Changing a minibinder one residue at a time

The target is a Zc3h12a-like ribonuclease protein from Sinimarinibacterium flocculans.

Target sequence: MILPPDPKPVLIDGLNVAYWLGRPPSIELPAALAEALRQRGHDVKMIFDASTPHRLPETEHGVYATLLQTGQALQTAKGIPADRQLLRLARRLGALVVSRDSFRNHRSRYRRLIDEPGRLLGGFVENGTLCVPGLEVTAPLIRP

Starting binder: MSRSEEFLPSAVVYMLLVLIKAKSGQLTADSALELVRFKEKLVEEHFEKSGDDSEVLKEFKKFAKEVRKEIRKYQ

Backbone model:
Amino acid sequence: MILPPDPKPVLIDGLNVAYWLGRPPSIELPAALAEALRQRGHDVKMIFDASTPHRLPETEHGVYATLLQTGQALQTAKGIPADRQLLRLARRLGALVVSRDSFRNHRSRYRRLIDEPGRLLGGFVENGTLCVPGLEVTAPLIRP
Amino acid sequence: MSRSEEFLPSAVVYMLLVLIKAKSGQLTADSALELVRFKEKLVEEHFEKSGDDSEVLKEFKKFAKEVRKEIRKYQ
């Protein structure tokens, strides 16, 4: 029996992914992705900035608080952008990053990470399923 | 910490999202109850495969029961 290789850690650009179905954003999207990645054995953390509660629907605020309280998500301090913290942690941990942002305004400081093939991974939602092709992962969204 | 315990926080979040959709009418109460039961079964299966301690699972099942109680208010 051959054991599978250890999956790499993954950081999710939380609010970016939350917007993958447009406005308003939904916490369901990054949460579903995180669950699917954890089921595949990844260590996963969602990164949010302090503006996030003001962007999410009020009905989702309790879920967001739960994500923070359980350590599934990290919210940056007021005034600290999520993209900077995301890149700092990704470099420190050797993590993959899921986001549609190319982070080009950070290239001078994070060139090796941003230019590394397969390190920054985008995705989409199609037919109620969130897809990140670079990780070969799909995550079903909650549907009736 | 076991792999089964890594799934508990995700399952809690899933059940809370299902409850939100039941409250808003995006799911019928019956559909929401089925989804909560399905997720609970998956968690139980993970604990069975890992042989993990049932005390953590017992607490999770109490949470799932509370979520189902709240969903039933929308039947």

All structures and binding effects described here are predicted by computer, and none is measured in a lab.

The first variant is L16→Q, in the binder's first helix, where leucine rests against the target's T66. It is predicted to bind better than the starting design. Glutamine keeps that contact, adds a hydrogen bond to T66 and reaches the target's V63, while the binder's V13 now meets T66 too. A long side chain with a polar tip probably suits a surface that offers both carbon and a hydroxyl. This variant becomes the template, the design on which further replacements are made.

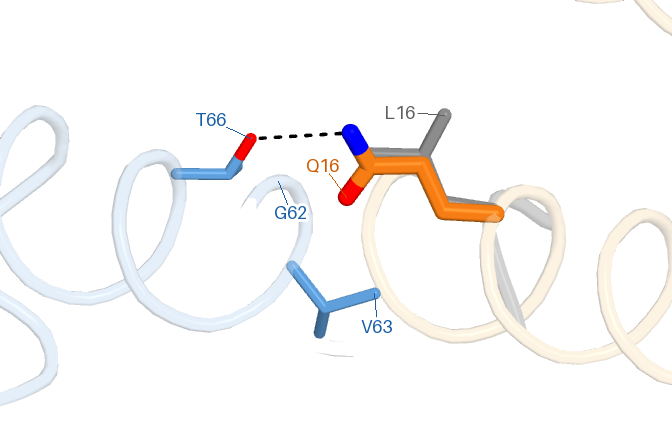
L16→Q beside the target's G62, V63 and T66, with the old side chain in gray, the new one in orange and target residues in blue. These views use one predicted model apiece and draw its polar contacts as dashes; the discussion ignores those that don't recur across predictions.

Nearer the start of that helix, F7→Y adds a hydroxyl to a ring that lies against the target's Q39. Computed binding stays about level. Tyrosine only grazes Q39, which suggests that this contact counts for little. The template keeps F7.

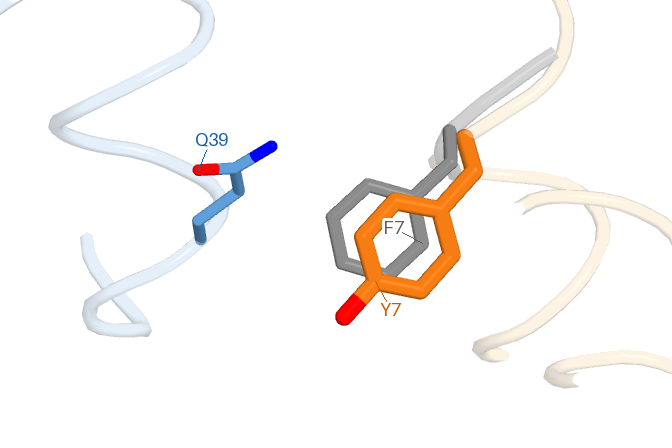
F7→Y with the target's Q39.

In the binder's second helix, L35→K replaces a leucine that just brushes the target's I142. The variant scores about the same as the template. Lysine leans on I142 and forms a hydrogen bond to the backbone of the target's R143, but the added contacts bring no clear benefit, and L35 stays.

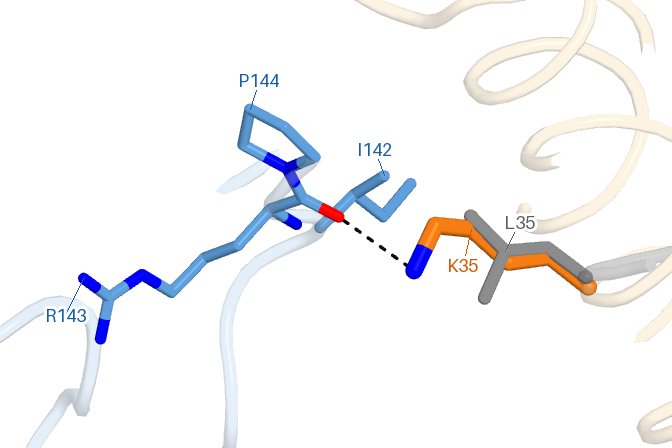
L35→K near the target's I142, R143 and P144.

L17→K puts a positive charge in the first helix, where leucine sits against the target's E28 and V63. By the model, this variant is far less likely to bind, and no reliable bound arrangement emerges. Although E28 is acidic, the spot probably needs leucine's branched, nonpolar end, and tucking a charge in beside V63 would be costly. The replacement is dropped.

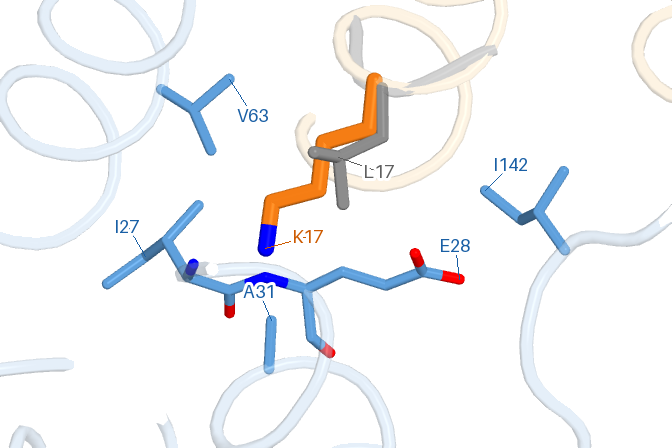
L17→K overlaid on the template's pose, with the target's I27, E28, A31, V63 and I142.

One helical turn back, the binder's V13 touches the target's T66 and L67. With V13→Y, computed binding falls steeply, and the model cannot place the binder with confidence. The likely trouble is size, since a tyrosine ring needs much more room than valine and could hold the two proteins apart. Valine remains.

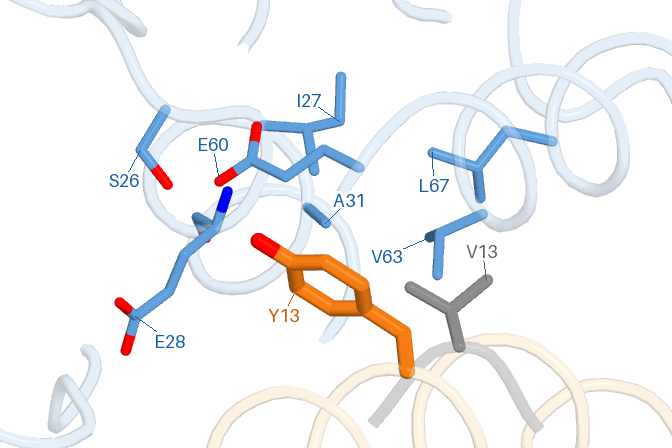
V13→Y with the target's S26, I27, E28, A31, E60, V63 and L67.

Q16→T shortens the binder side chain that contacts the target's V63 and T66 and hydrogen-bonds to the latter. The variant scores far below the template. Threonine still meets V63, but both links to T66 are gone, as is the contact between the binder's V13 and T66. Polarity seems to be of little use here without the length to reach a partner, so Q16 is kept.

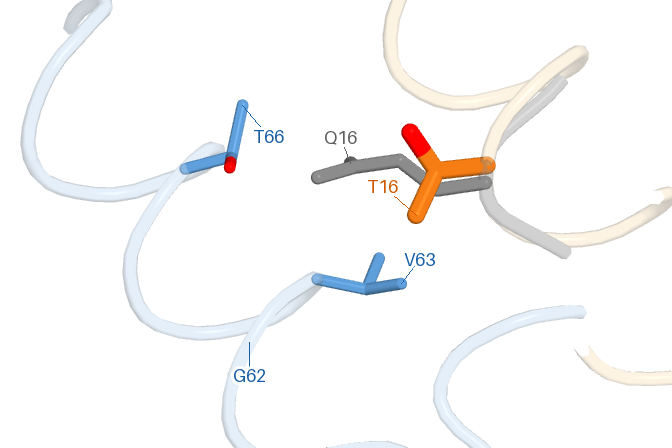
Q16→T beside the target's G62, V63 and T66.

In the loop between the binder's helices, L27→I rearranges a side chain that rests on the target's P144. Predicted binding hardly moves. Isoleucine touches the target's I142 as well as P144, and either nonpolar shape appears to serve. The template holds on to leucine.

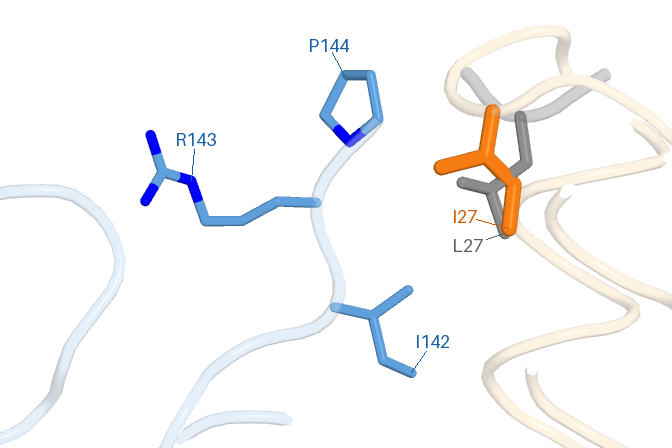
L27→I near the target's I142, R143 and P144.

Q16→S puts a small hydroxyl side chain in place of the glutamine that spans the target's V63 and T66. It is predicted to bind worse and is set aside. Serine makes only faint contact with V63 and none with T66, and the binder's V13 again loses T66. Short reach fits both this result and threonine's, though the contacts do not explain why threonine suffers more.

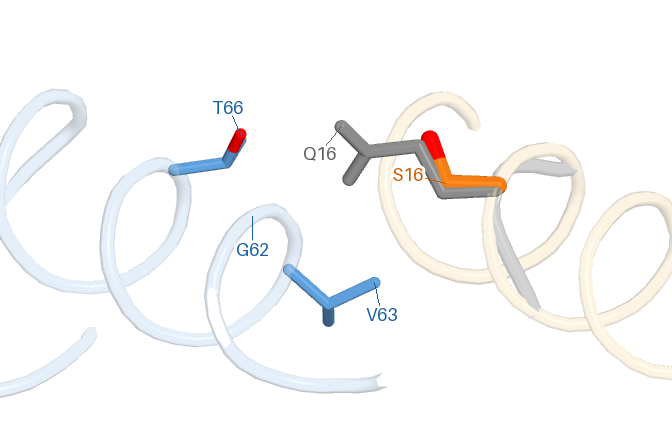
Q16→S beside the target's G62, V63 and T66.

K21→N changes a first-helix lysine that forms a salt bridge with the target's E28 and lies along its I142. Computed binding drops sharply, with no dependable pose for the complex. Asparagine is neutral and much shorter, so it presumably gives up both the charge pairing and the nonpolar contact. This one variant cannot say which loss matters more. K21 stays.

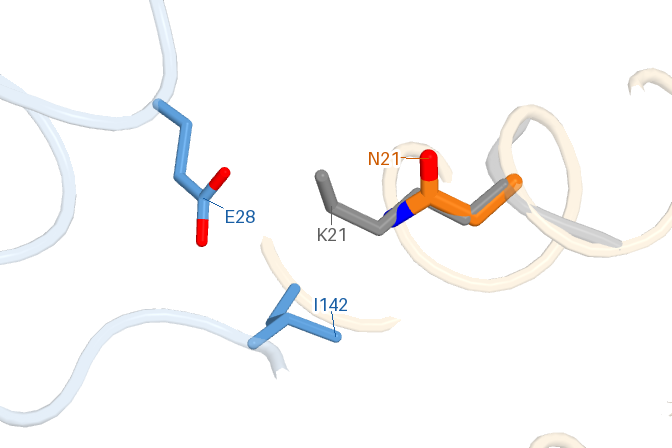
K21→N overlaid on the template's pose, with the target's E28 and I142.

Also in the first helix, S10→Y replaces a serine that touches the target's E35 and hydrogen-bonds to its R38 and Q72. The variant is more likely to bind, by the model. Tyrosine gives up those hydrogen bonds and instead lies against A34, E35, R38 and Q72. The target's R38 also gains a salt bridge with the binder's E6 and a contact with the binder's F7. The ring probably fills space that serine leaves open, covering the carbon-rich stems of these polar residues, and it may help position R38. This variant, carrying Y10 and Q16, is the new template.

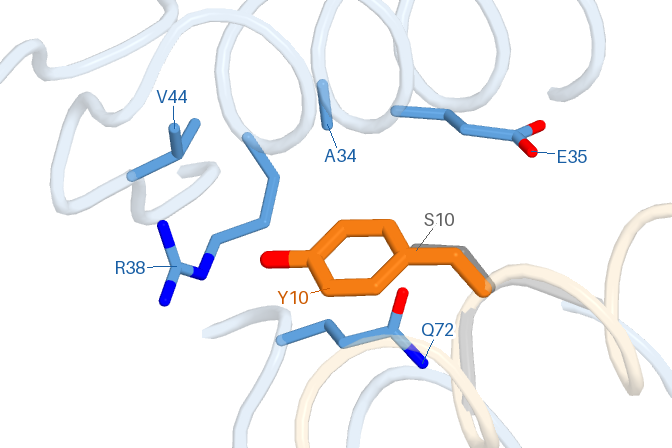
S10→Y among the target's A34, E35, R38, V44 and Q72.

S31→Q lengthens a serine in the binder's second helix that has no consistent contact with the target. The score is essentially unchanged. Glutamine reaches the target's P144, but a touch at the rim of the interface seems to add little, and it is not carried forward.

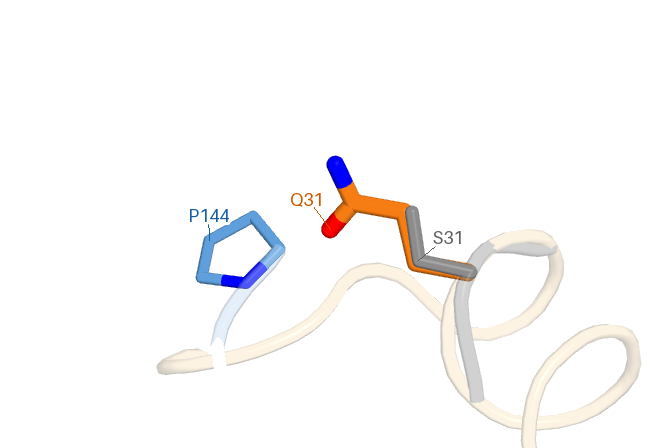
S31→Q with the target's P144.

The binder's F7 now lies against both R38 and Q39 of the target, and F7→L removes its ring. The variant is predicted to bind about as well as the template. Leucine keeps Q39 and loses R38, so the ring's contact with that arginine looks dispensable. F7 is left in place.

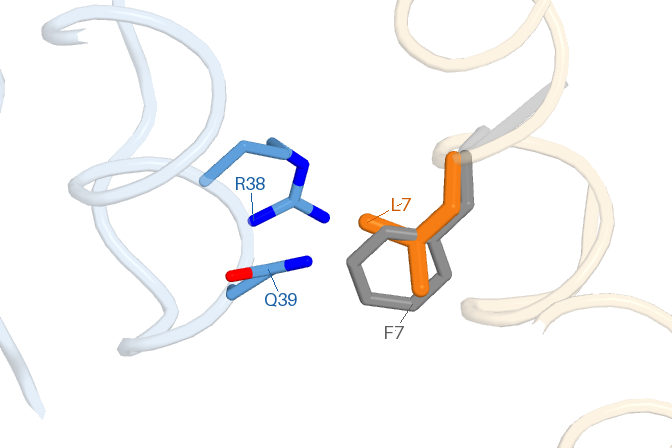
F7→L with the target's R38 and Q39.

L17→E brings a negative charge to the binder position that sits against the target's E28 and V63. It scores far below the template and is discarded. The binder takes up a different pose, in which the glutamate merely skims the target's Q39. Repulsion from E28 may contribute, but lysine also fares badly here, so losing a well-fitted nonpolar side chain is the likelier shared cause.

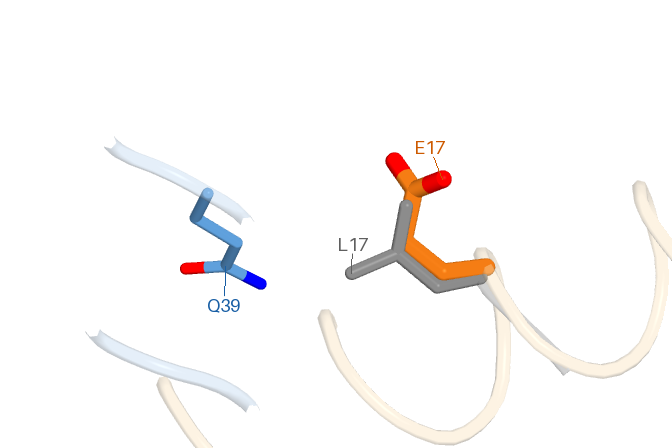
L17→E with the target's Q39, the earlier binder overlaid on the variant's pose.

F7→Y comes up again, this time in the template with Y10, where the phenylalanine contacts the target's R38 and Q39. Computed binding neither rises nor falls appreciably. Tyrosine touches and hydrogen-bonds to the target's E35 and Q39, but those bonds may do little more than replace bonds to water. The template still has F7.

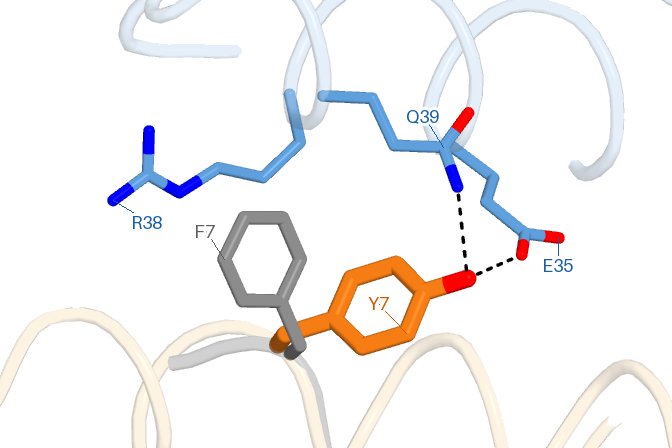
F7→Y with the target's E35, R38 and Q39.

L17→Y sets an aromatic ring where the binder's leucine meets the target's E28 and V63. This variant is predicted to bind much worse. Tyrosine hydrogen-bonds to the target's S26 and E60 and lies against I27, E28 and E60, and the binder's L27 picks up the target's I142. Yet the contact with V63 is lost, as it is with glutamate. Leucine's size and nonpolar fit appear to matter more than a longer list of contacts, and it is retained.

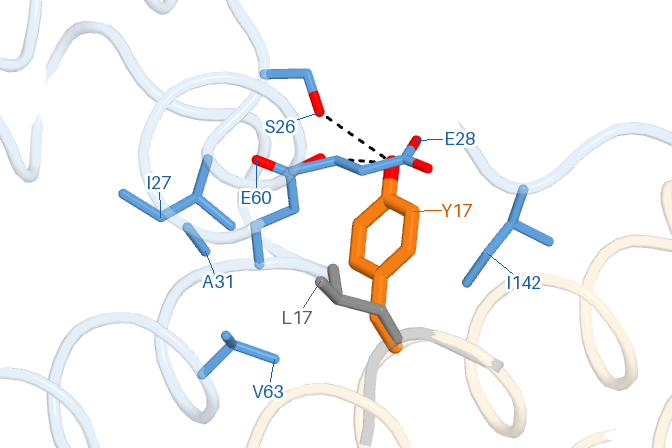
L17→Y among the target's S26, I27, E28, A31, E60, V63 and I142.

Y14→D exchanges a first-helix ring that rests on the target's I142 for a short, acidic side chain. By the model, the binder becomes much less likely to bind. Aspartate loses I142 and puts its negative charge close to the target's E35. Lost nonpolar contact and repulsion probably both contribute, and Y14 stays.

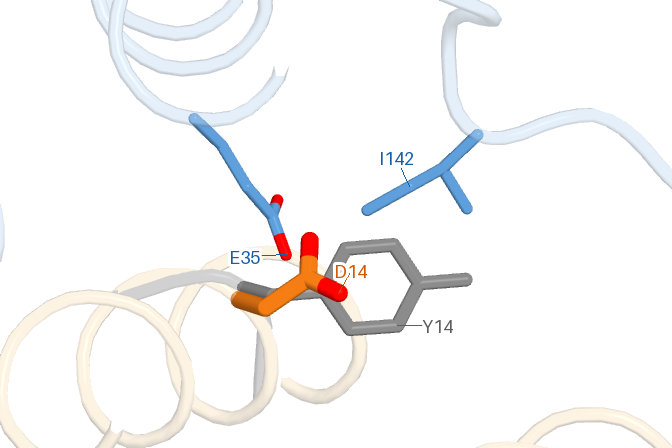
Y14→D with the target's E35 and I142.

A turn further along, V18→I adds one carbon to another binder residue that touches the target's I142. The variant scores on a par with the template. Isoleucine makes the same contact, suggesting that there is room for the extra carbon but little to gain from it. V18 is kept.

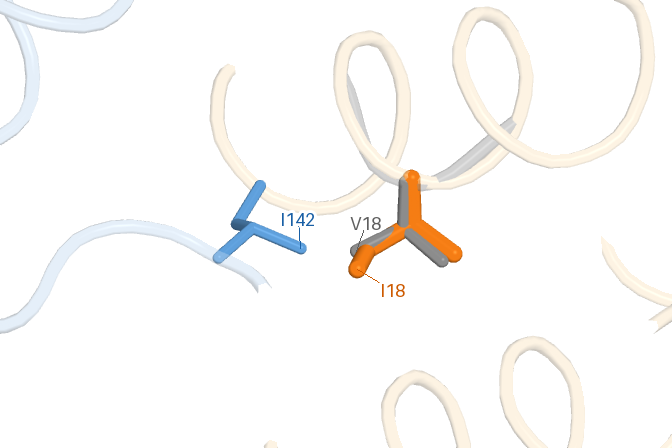
V18→I with the target's I142.

The best design overall is the template carrying L16→Q and S10→Y. It is predicted to bind better than the starting design, and its interface is modelled with confidence.

Final binder: MSRSEEFLPYAVVYMQLVLIKAKSGQLTADSALELVRFKEKLVEEHFEKSGDDSEVLKEFKKFAKEVRKEIRKYQ

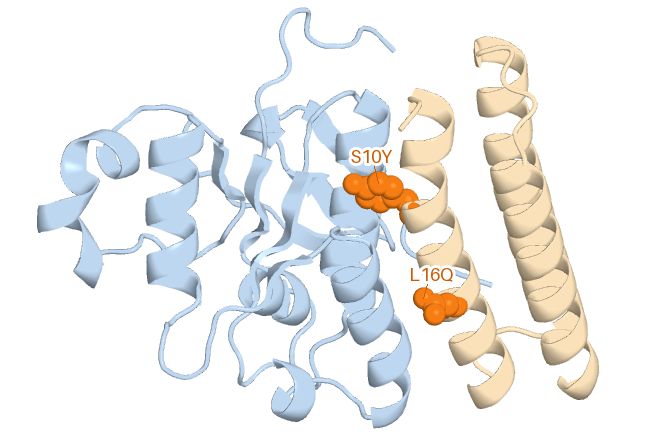
The whole final complex, with the target in pale blue, the binder in pale orange and the side chains that differ from the start as orange spheres.

For this target, the predictions favor a binder whose first helix carries the interface through positions 10, 13, 14, 16, 17 and 21. In the middle, they favor compact nonpolar side chains: valine at 13 against the target's T66 and L67, and leucine at 17 against its E28 and V63. Position 10 does better with tyrosine than serine, spreading over the target's A34, E35, R38 and Q72. Position 16 suits a polar side chain long enough to hydrogen-bond to the target's T66, as glutamine does. The binder's Y14 and K21 both cover the target's I142, and K21 also pairs its positive charge with E28.

The predictions argue against a bulky ring at binder positions 13 or 17, either charge at 17, a short side chain at 16, an acid at 14 near the target's E35, and a short neutral residue at 21. Positions 7, 18, 27, 31 and 35 tolerate the replacements tried, but extra contacts there leave computed binding about where it was.